Researcher: This site, on a DUF1805 domain-containing protein from Moritella, is mostly polar: asparagines, hydroxyls, opposite charges and exposed loop backbone, with a little leucine and valine. How does an antibody Fv compete with water for such a surface?

The target is: MKAKMIRYELEKPLLIIKEKQGMLACAYINVETCNKTNEACAIVSGVSSYEDMMSAKIIAVSNKALNLGVNVGDTGMSAINRFK

The starting Fv, numbered sequentially along each chain, is: VH: EVQLVESGGGLVQPGGSLRLSCAASGFSFSIYQMHWVRQAPGKGLEWVGLIVSLNGYIIYDPKFQDRATISADNSKNTAYLQMNSLRAEDTAVYYCARTANGAFDYWGQGTLVTVSS VL: DIQMTQSPSSLSASVGDRVTITCRASRDINKFLNWYQQKPGKAPKVLIYYADKLAEGVPSRFSGSGSGTDYTLTISSLQPEDFATYYCLQNLDYPYTFGQGTKVEIK

Predicted starting complex, target first:
């Protein structure tokens, strides 16, 4: 898993942490699309670093992420642990 | 304020059926895993199953799967546990709980089911 | 199914004592383990999740540790309100399974 962490500079950074079973992503990523592709996605907002993402509360989850036990209101860290 | 309230318990004869309810408030019910856990008098905790009502994802402990049905009604923010072919060993307090961070962070008060002749 | 074996089944302790409760899983559960406290007539209350993370509002005298198959709940200085039954739960794989419980009683 070489591209485990992605940062791309936009007006706010595009941030993704990809694990084996799913990803934690900033709000540029849309859960509706994740549902269409059957991806496990958990979305956080207001984040500028990977540390921010780990401590942030999740605002949206895809169906596959829900089935893995990731919920809105969980921390990013909890989602990452489920996605490993 | 998050609240879970179970109801529908009571006295039932062996072979009978019961439908338990778990009424939820104070959170977005449809996107949380809602779990059923039971506890026989003087005994430990036993997991029964879960539902995520948004997408209809349901998992049972296999030992209940042929006689239990878990369902939900999003319009009422309520999860249900239907138990059929009840036996004396099904006498227990039945709890519902939700998960956060993989843990049961809120539980109802439980509802007692007594299976007795 | 993953079996959870909790020890001891019961213990007697005094206020101020350090109390240790263990759970052993029948296979590696990768820290997917919670600890719960239950008082008579009440629903359980979560203390620890992911083996060692303290739940919100839980006093710091509670701590969890362990990895693989072996996990420990520690109460560093037992208080009067800590006399209860404690359960571990594995949540790695379905069905989720509890340990049989440890009753902590006043000496």

Modeller: It has to replace the hydrogen bonds it takes from water and cover the nonpolar patches. All structures and outcomes here are unverified model predictions, not measurements. At the start, the heavy chain meets the target's L66–N67 helix and N71–T75 loop, while the light chain mainly covers helical N81 and R82. Each candidate is built on the best design so far, the incumbent.

Researcher: What does light N91->D, in CDR-L3, do to the interaction?

Modeller: It is predicted to loosen it. Light N91 hydrogen-bonds to target R82 through its backbone, whereas the candidate has no reliable pose. A carboxylate near arginine looks attractive, but may cost too much to strip of water here.

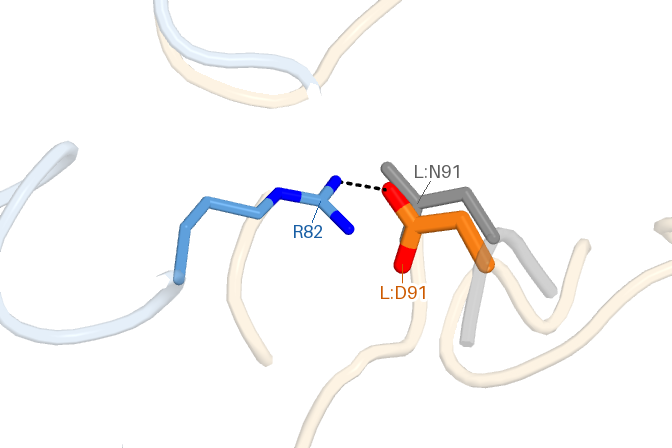
Light N91->D beside target R82, with the old side chain gray, the new one orange and the target blue. Dashes in these pictures mark polar contacts in a single prediction; some don't hold up in repeat predictions, and the text doesn't count them.

Researcher: Is the binder worse after heavy L54->Y and N55->G, in CDR-H2?

Modeller: Yes, it is expected to bind worse. Heavy L54 grazes target N63 and L66, and heavy N55 hydrogen-bonds to N67. Glycine removes that amide and tyrosine adds bulk, but with the pose uncertain, neither can be singled out.

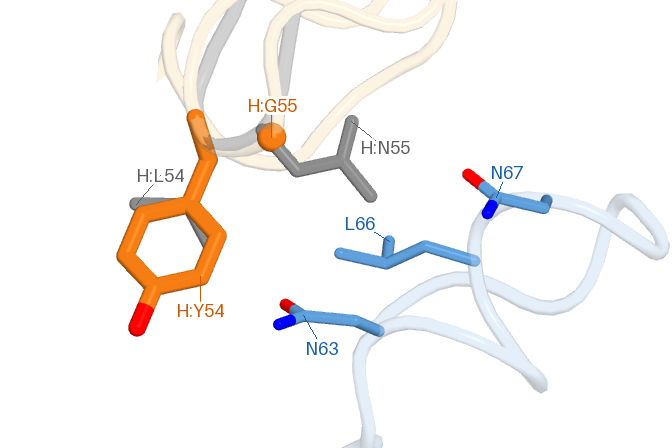
Heavy L54->Y and N55->G laid onto the earlier pose, near target N63, L66 and N67.

Researcher: Does light N91->T make the association less stable?

Modeller: No, predicted stability is about the same. Threonine keeps the backbone bond to target R82 and adds one through its hydroxyl, perhaps merely replacing a bond to water. The starting design remains the incumbent.

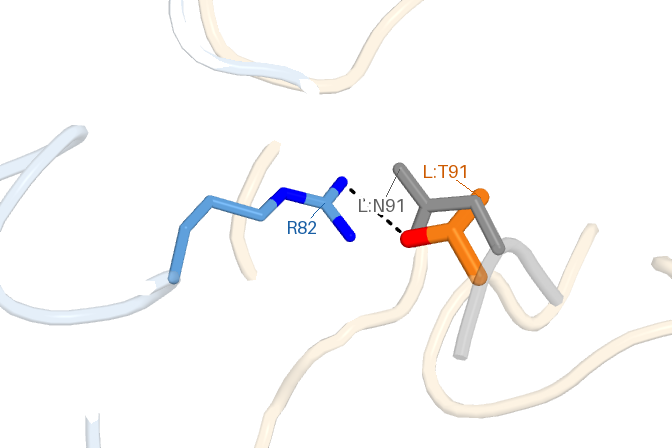
Light N91->T beside target R82.

Researcher: What is the verdict on heavy Y57->F, in CDR-H2?

Modeller: Tighter, by prediction, so it becomes the incumbent. Both rings rest against target N67. The tyrosine hydroxyl has no evident partner on the target, so removing it may make the ring cheaper to bury.

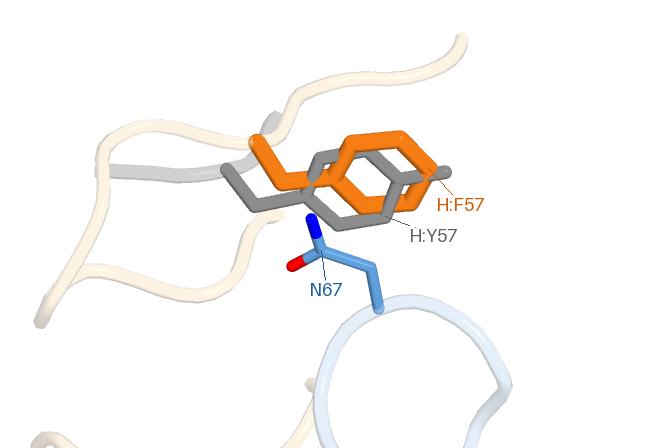
Heavy Y57->F beside target N67.

Researcher: If the incumbent acquires heavy N101->D, in CDR-H3, which way does binding move?

Modeller: Upward in the model, and the swap carries forward. Aspartate keeps asparagine's backbone bond to target D74, its packing against D74 and S78, and its bonds to S78 and the T75 backbone. It adds a bond to the T75 side chain. Carboxylates accept hydrogen bonds strongly, which plausibly outweighs the nearby negative charge of D74.

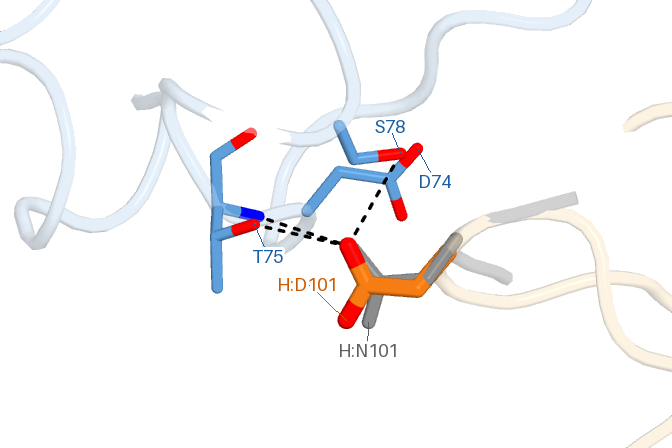
Heavy N101->D among target D74, T75 and S78.

Researcher: Would you keep or drop heavy F57->K with D101->N?

Modeller: Drop it; predicted binding suffers greatly, and no dependable pose emerges. The candidate gives up both the ring against target N67 and the carboxylate by T75 and S78. Asparagine has fitted before, which casts suspicion on lysine without isolating it.

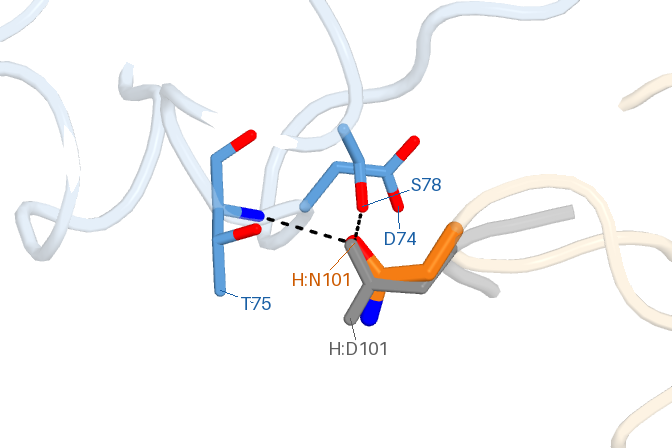
Heavy D101->N, one of the two swaps, with target D74, T75 and S78.

Researcher: What do heavy Y32->D and light Y50->H do to the interaction?

Modeller: They loosen it sharply in the model, leaving the pose unresolved. In the incumbent, heavy Y32, in CDR-H1, lies against target N71 and bonds to the V72 backbone. Light Y50, in CDR-L2, both covers and hydrogen-bonds to N81. The shorter replacements may not reach, and either could be responsible.

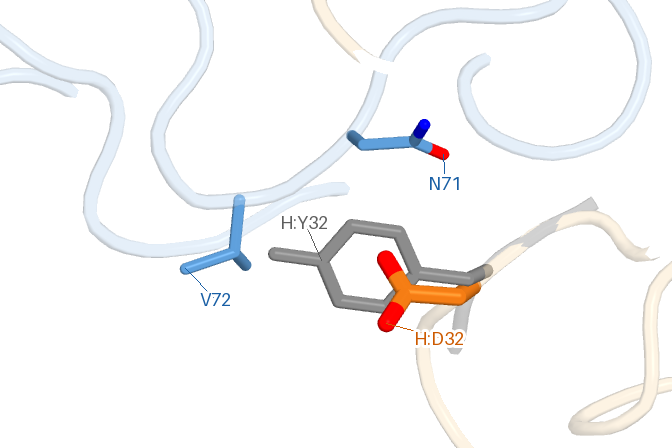
Heavy Y32->D laid onto the earlier pose, near target N71 and V72.

Researcher: Is the binder worse after heavy F57->L with D101->N?

Modeller: Yes, it is predicted to bind worse. Leucine still touches target N67 and asparagine keeps all of aspartate's hydrogen bonds, though heavy Y32 slips off N71. So the aspartate's advantage may lie in bond strength rather than number. Leucine seems better tolerated than lysine, but its own cost is unclear.

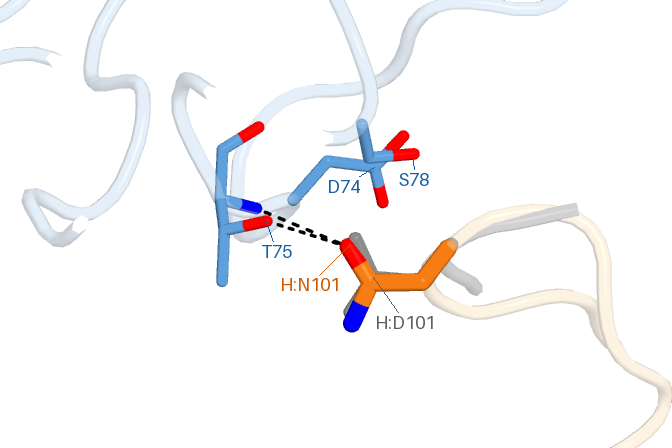
Heavy D101->N, here paired with the leucine swap, beside target D74, T75 and S78.

Researcher: Does light Y50->R make the association less stable?

Modeller: Yes, much less stable in the prediction. Arginine packs against and hydrogen-bonds to target N81 just as tyrosine does, so the contacts don't explain it. A flexible cation may be unwelcome near target R82.

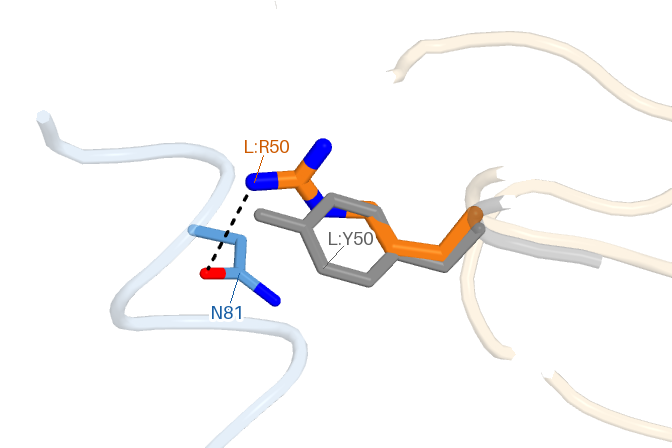
Light Y50->R beside target N81.

Researcher: Tighter, looser or the same for heavy L54->G?

Modeller: Looser, the model says. Leucine only brushes target N63 and L66, and glycine makes no lasting contact. Even that slight cover may matter, or glycine may leave the loop too mobile.

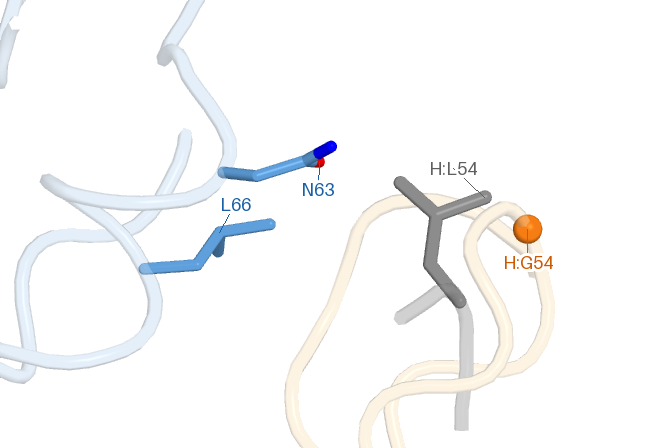
Heavy L54->G near target N63 and L66.

Researcher: Where would heavy D101->S move binding?

Modeller: Most likely far downward, with no convincing pose predicted. Aspartate ties together target D74, T75 and S78. Serine's lone hydroxyl is probably too short to span that network, which asparagine can still reach.

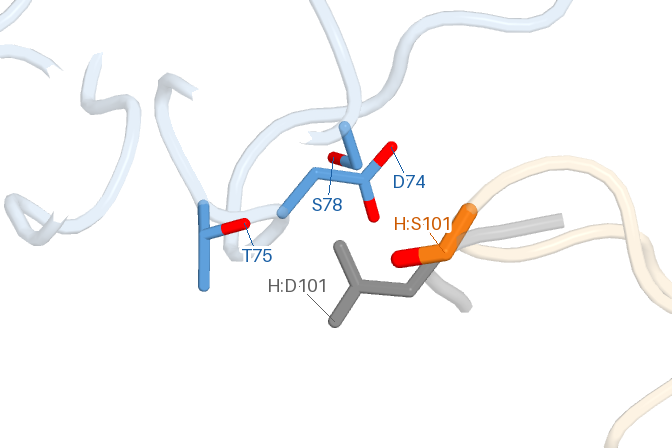
Heavy D101->S with target D74, T75 and S78.

Researcher: Keep or drop light F32->Y, in CDR-L1?

Modeller: Drop it; computed binding falls steeply. Phenylalanine nestles against target N81 and R82, while the tyrosine candidate cannot be placed with confidence. The ring's tip may have neither room nor a partner for a hydroxyl.

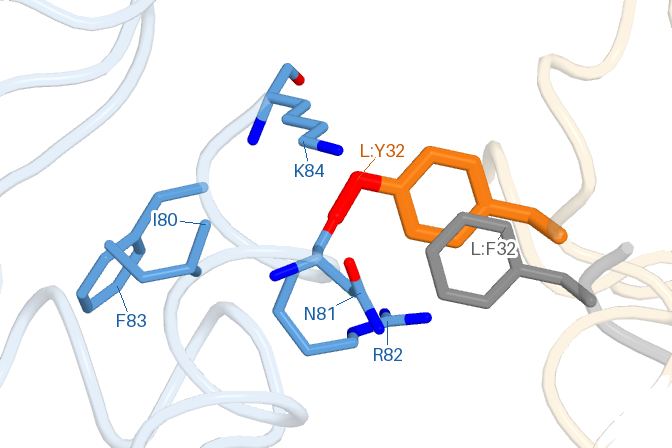
Light F32->Y beside target I80, N81, R82, F83 and K84.

Researcher: What does heavy G102->P, in CDR-H3, do to the interaction?

Modeller: It is expected to loosen it greatly, and the pose becomes uncertain. Glycine only skims target S78 and R82, but it directly follows heavy D101. Proline adds bulk and restricts the backbone, which could displace that aspartate.

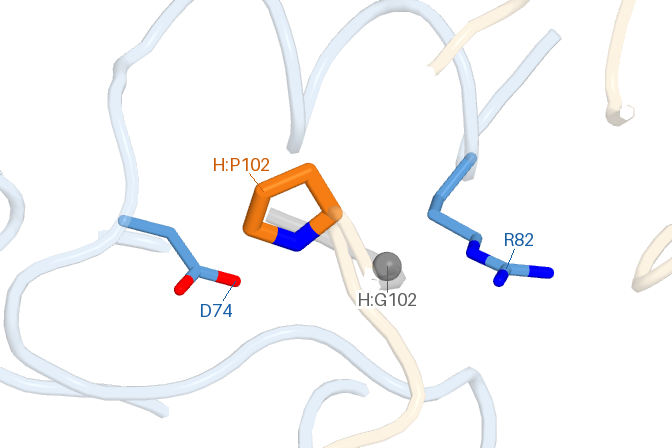
Heavy G102->P laid onto the earlier pose, near target D74 and R82.

Researcher: Is the binder worse after heavy A100->V, in the same loop?

Modeller: No, predicted binding is about the same. Alanine grazes target D74, and valine grazes G73 too. Elsewhere, heavy N55 loses a bond that it makes to the N63 backbone in the incumbent. There seems to be room for valine, but the incumbent stands.

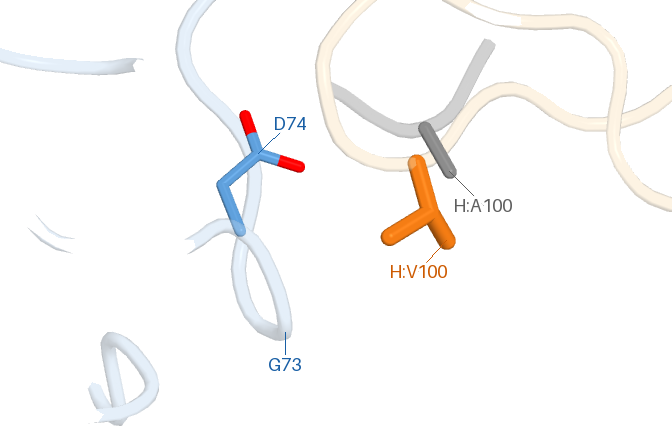
Heavy A100->V near target G73 and D74.

Researcher: Do heavy N55->R and light N30->K make the association less stable?

Modeller: No, it is predicted to become more stable, and both swaps enter the incumbent. Heavy N55 bonds to target N67 and the N63 backbone. The longer arginine instead reaches the backbone of strand residue V61, bonds to N63 and lays its stem against L66. Light position 30, in CDR-L1, has no steady contact either way, so arginine is the likelier contributor, though it isn't isolated.

The surroundings shift too. The heavy I31 backbone bonds to target N71, heavy F57 gains L66 and heavy D101 packs against T75. Meanwhile, heavy Y32 and T99 lose their contacts with N71, and heavy V52 leaves L66.

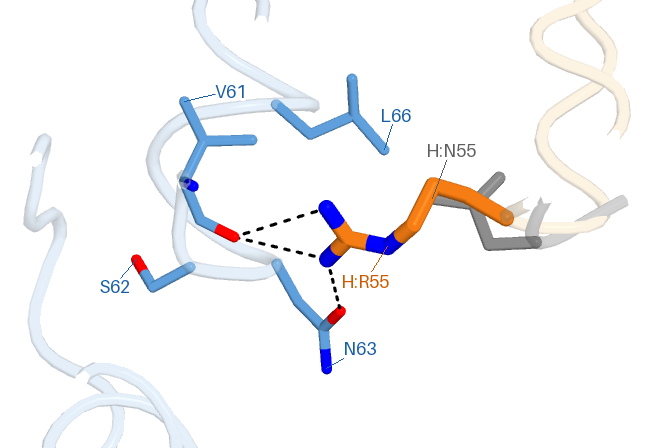
Heavy N55->R, with the old binder laid onto the new pose, near target V61, S62, N63 and L66.

Researcher: What is the verdict on heavy S28->D with A100->V?

Modeller: Tighter in the model, so both carry forward. Heavy position 28, in CDR-H1, stays clear of the target, and valine again just brushes target G73 and D74, so contacts hardly explain the gain. Valine alone is neutral in the earlier design, which hints at the aspartate or the combination.

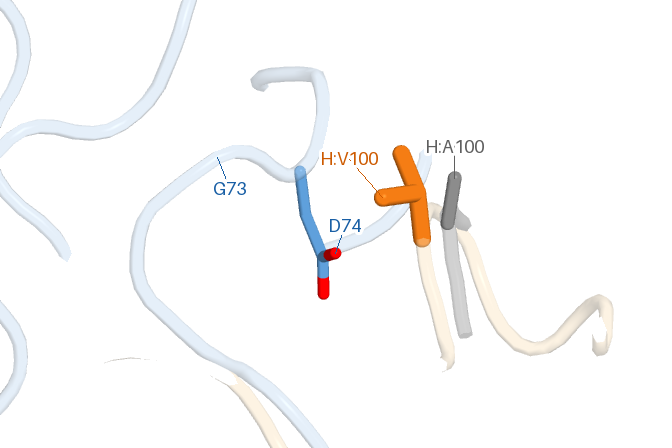
Heavy A100->V, here paired with the aspartate swap, near target G73 and D74.

Researcher: Which way would heavy R55->M with D101->E move binding?

Modeller: Far downward, by prediction. Methionine still covers target L66 but loses arginine's bonds to V61 and N63. Glutamate holds D74 and T75 but loses S78, perhaps because it is one carbon too long. Either loss could drive the fall.

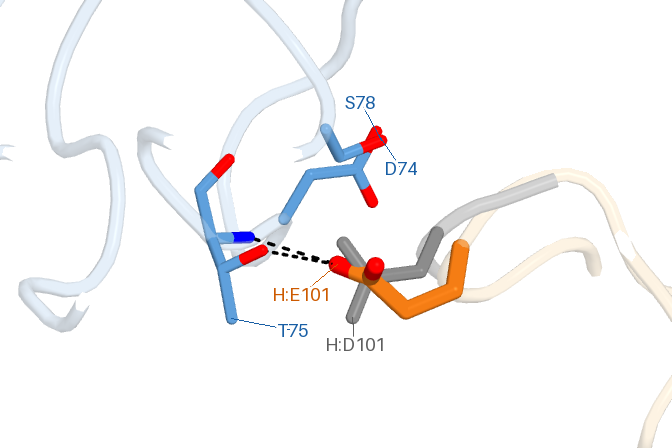
Heavy D101->E with target D74, T75 and S78.

Researcher: Which design is best overall?

Modeller: The one with heavy S28->D, N55->R, Y57->F, A100->V and N101->D, plus light N30->K. It has a confident pose and is predicted to bind far better than the start.

Its sequence is: VH: EVQLVESGGGLVQPGGSLRLSCAASGFDFSIYQMHWVRQAPGKGLEWVGLIVSLRGFIIYDPKFQDRATISADNSKNTAYLQMNSLRAEDTAVYYCARTVDGAFDYWGQGTLVTVSS VL: DIQMTQSPSSLSASVGDRVTITCRASRDIKKFLNWYQQKPGKAPKVLIYYADKLAEGVPSRFSGSGSGTDYTLTISSLQPEDFATYYCLQNLDYPYTFGQGTKVEIK

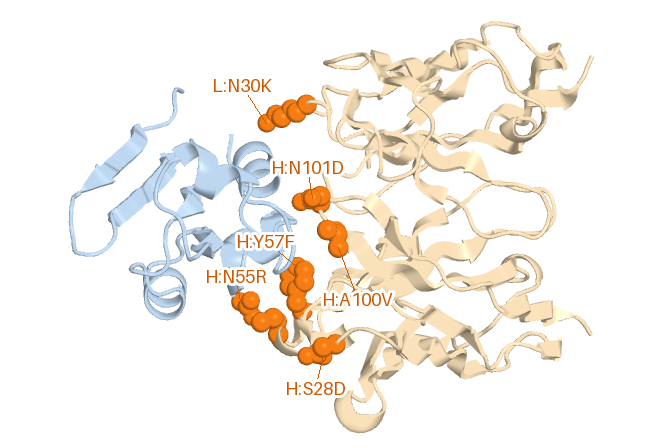
The final complex, with the target pale blue, the binder pale orange and the changed side chains as orange spheres.

Researcher: So what does this target want from a binder?

Modeller: The predictions favor aspartate at heavy 101, sized to bridge target T75 and S78 despite nearby D74, with glycine following it. Along the L66–N67 helix, they favor phenylalanine at heavy 57, leucine at heavy 54 and, on paired evidence, arginine at heavy 55 reaching V61 and N63. Heavy I31 and Q33 meet target N71. Over N81 and R82, they favor light F32 and Y50, with neutral asparagine or threonine at light 91.

They argue against serine at heavy 101, proline at heavy 102, glycine at heavy 54, tyrosine at light 32, arginine at light 50 and aspartate at light 91. On this surface, a polar group seems to pay only where its reach and its partners match.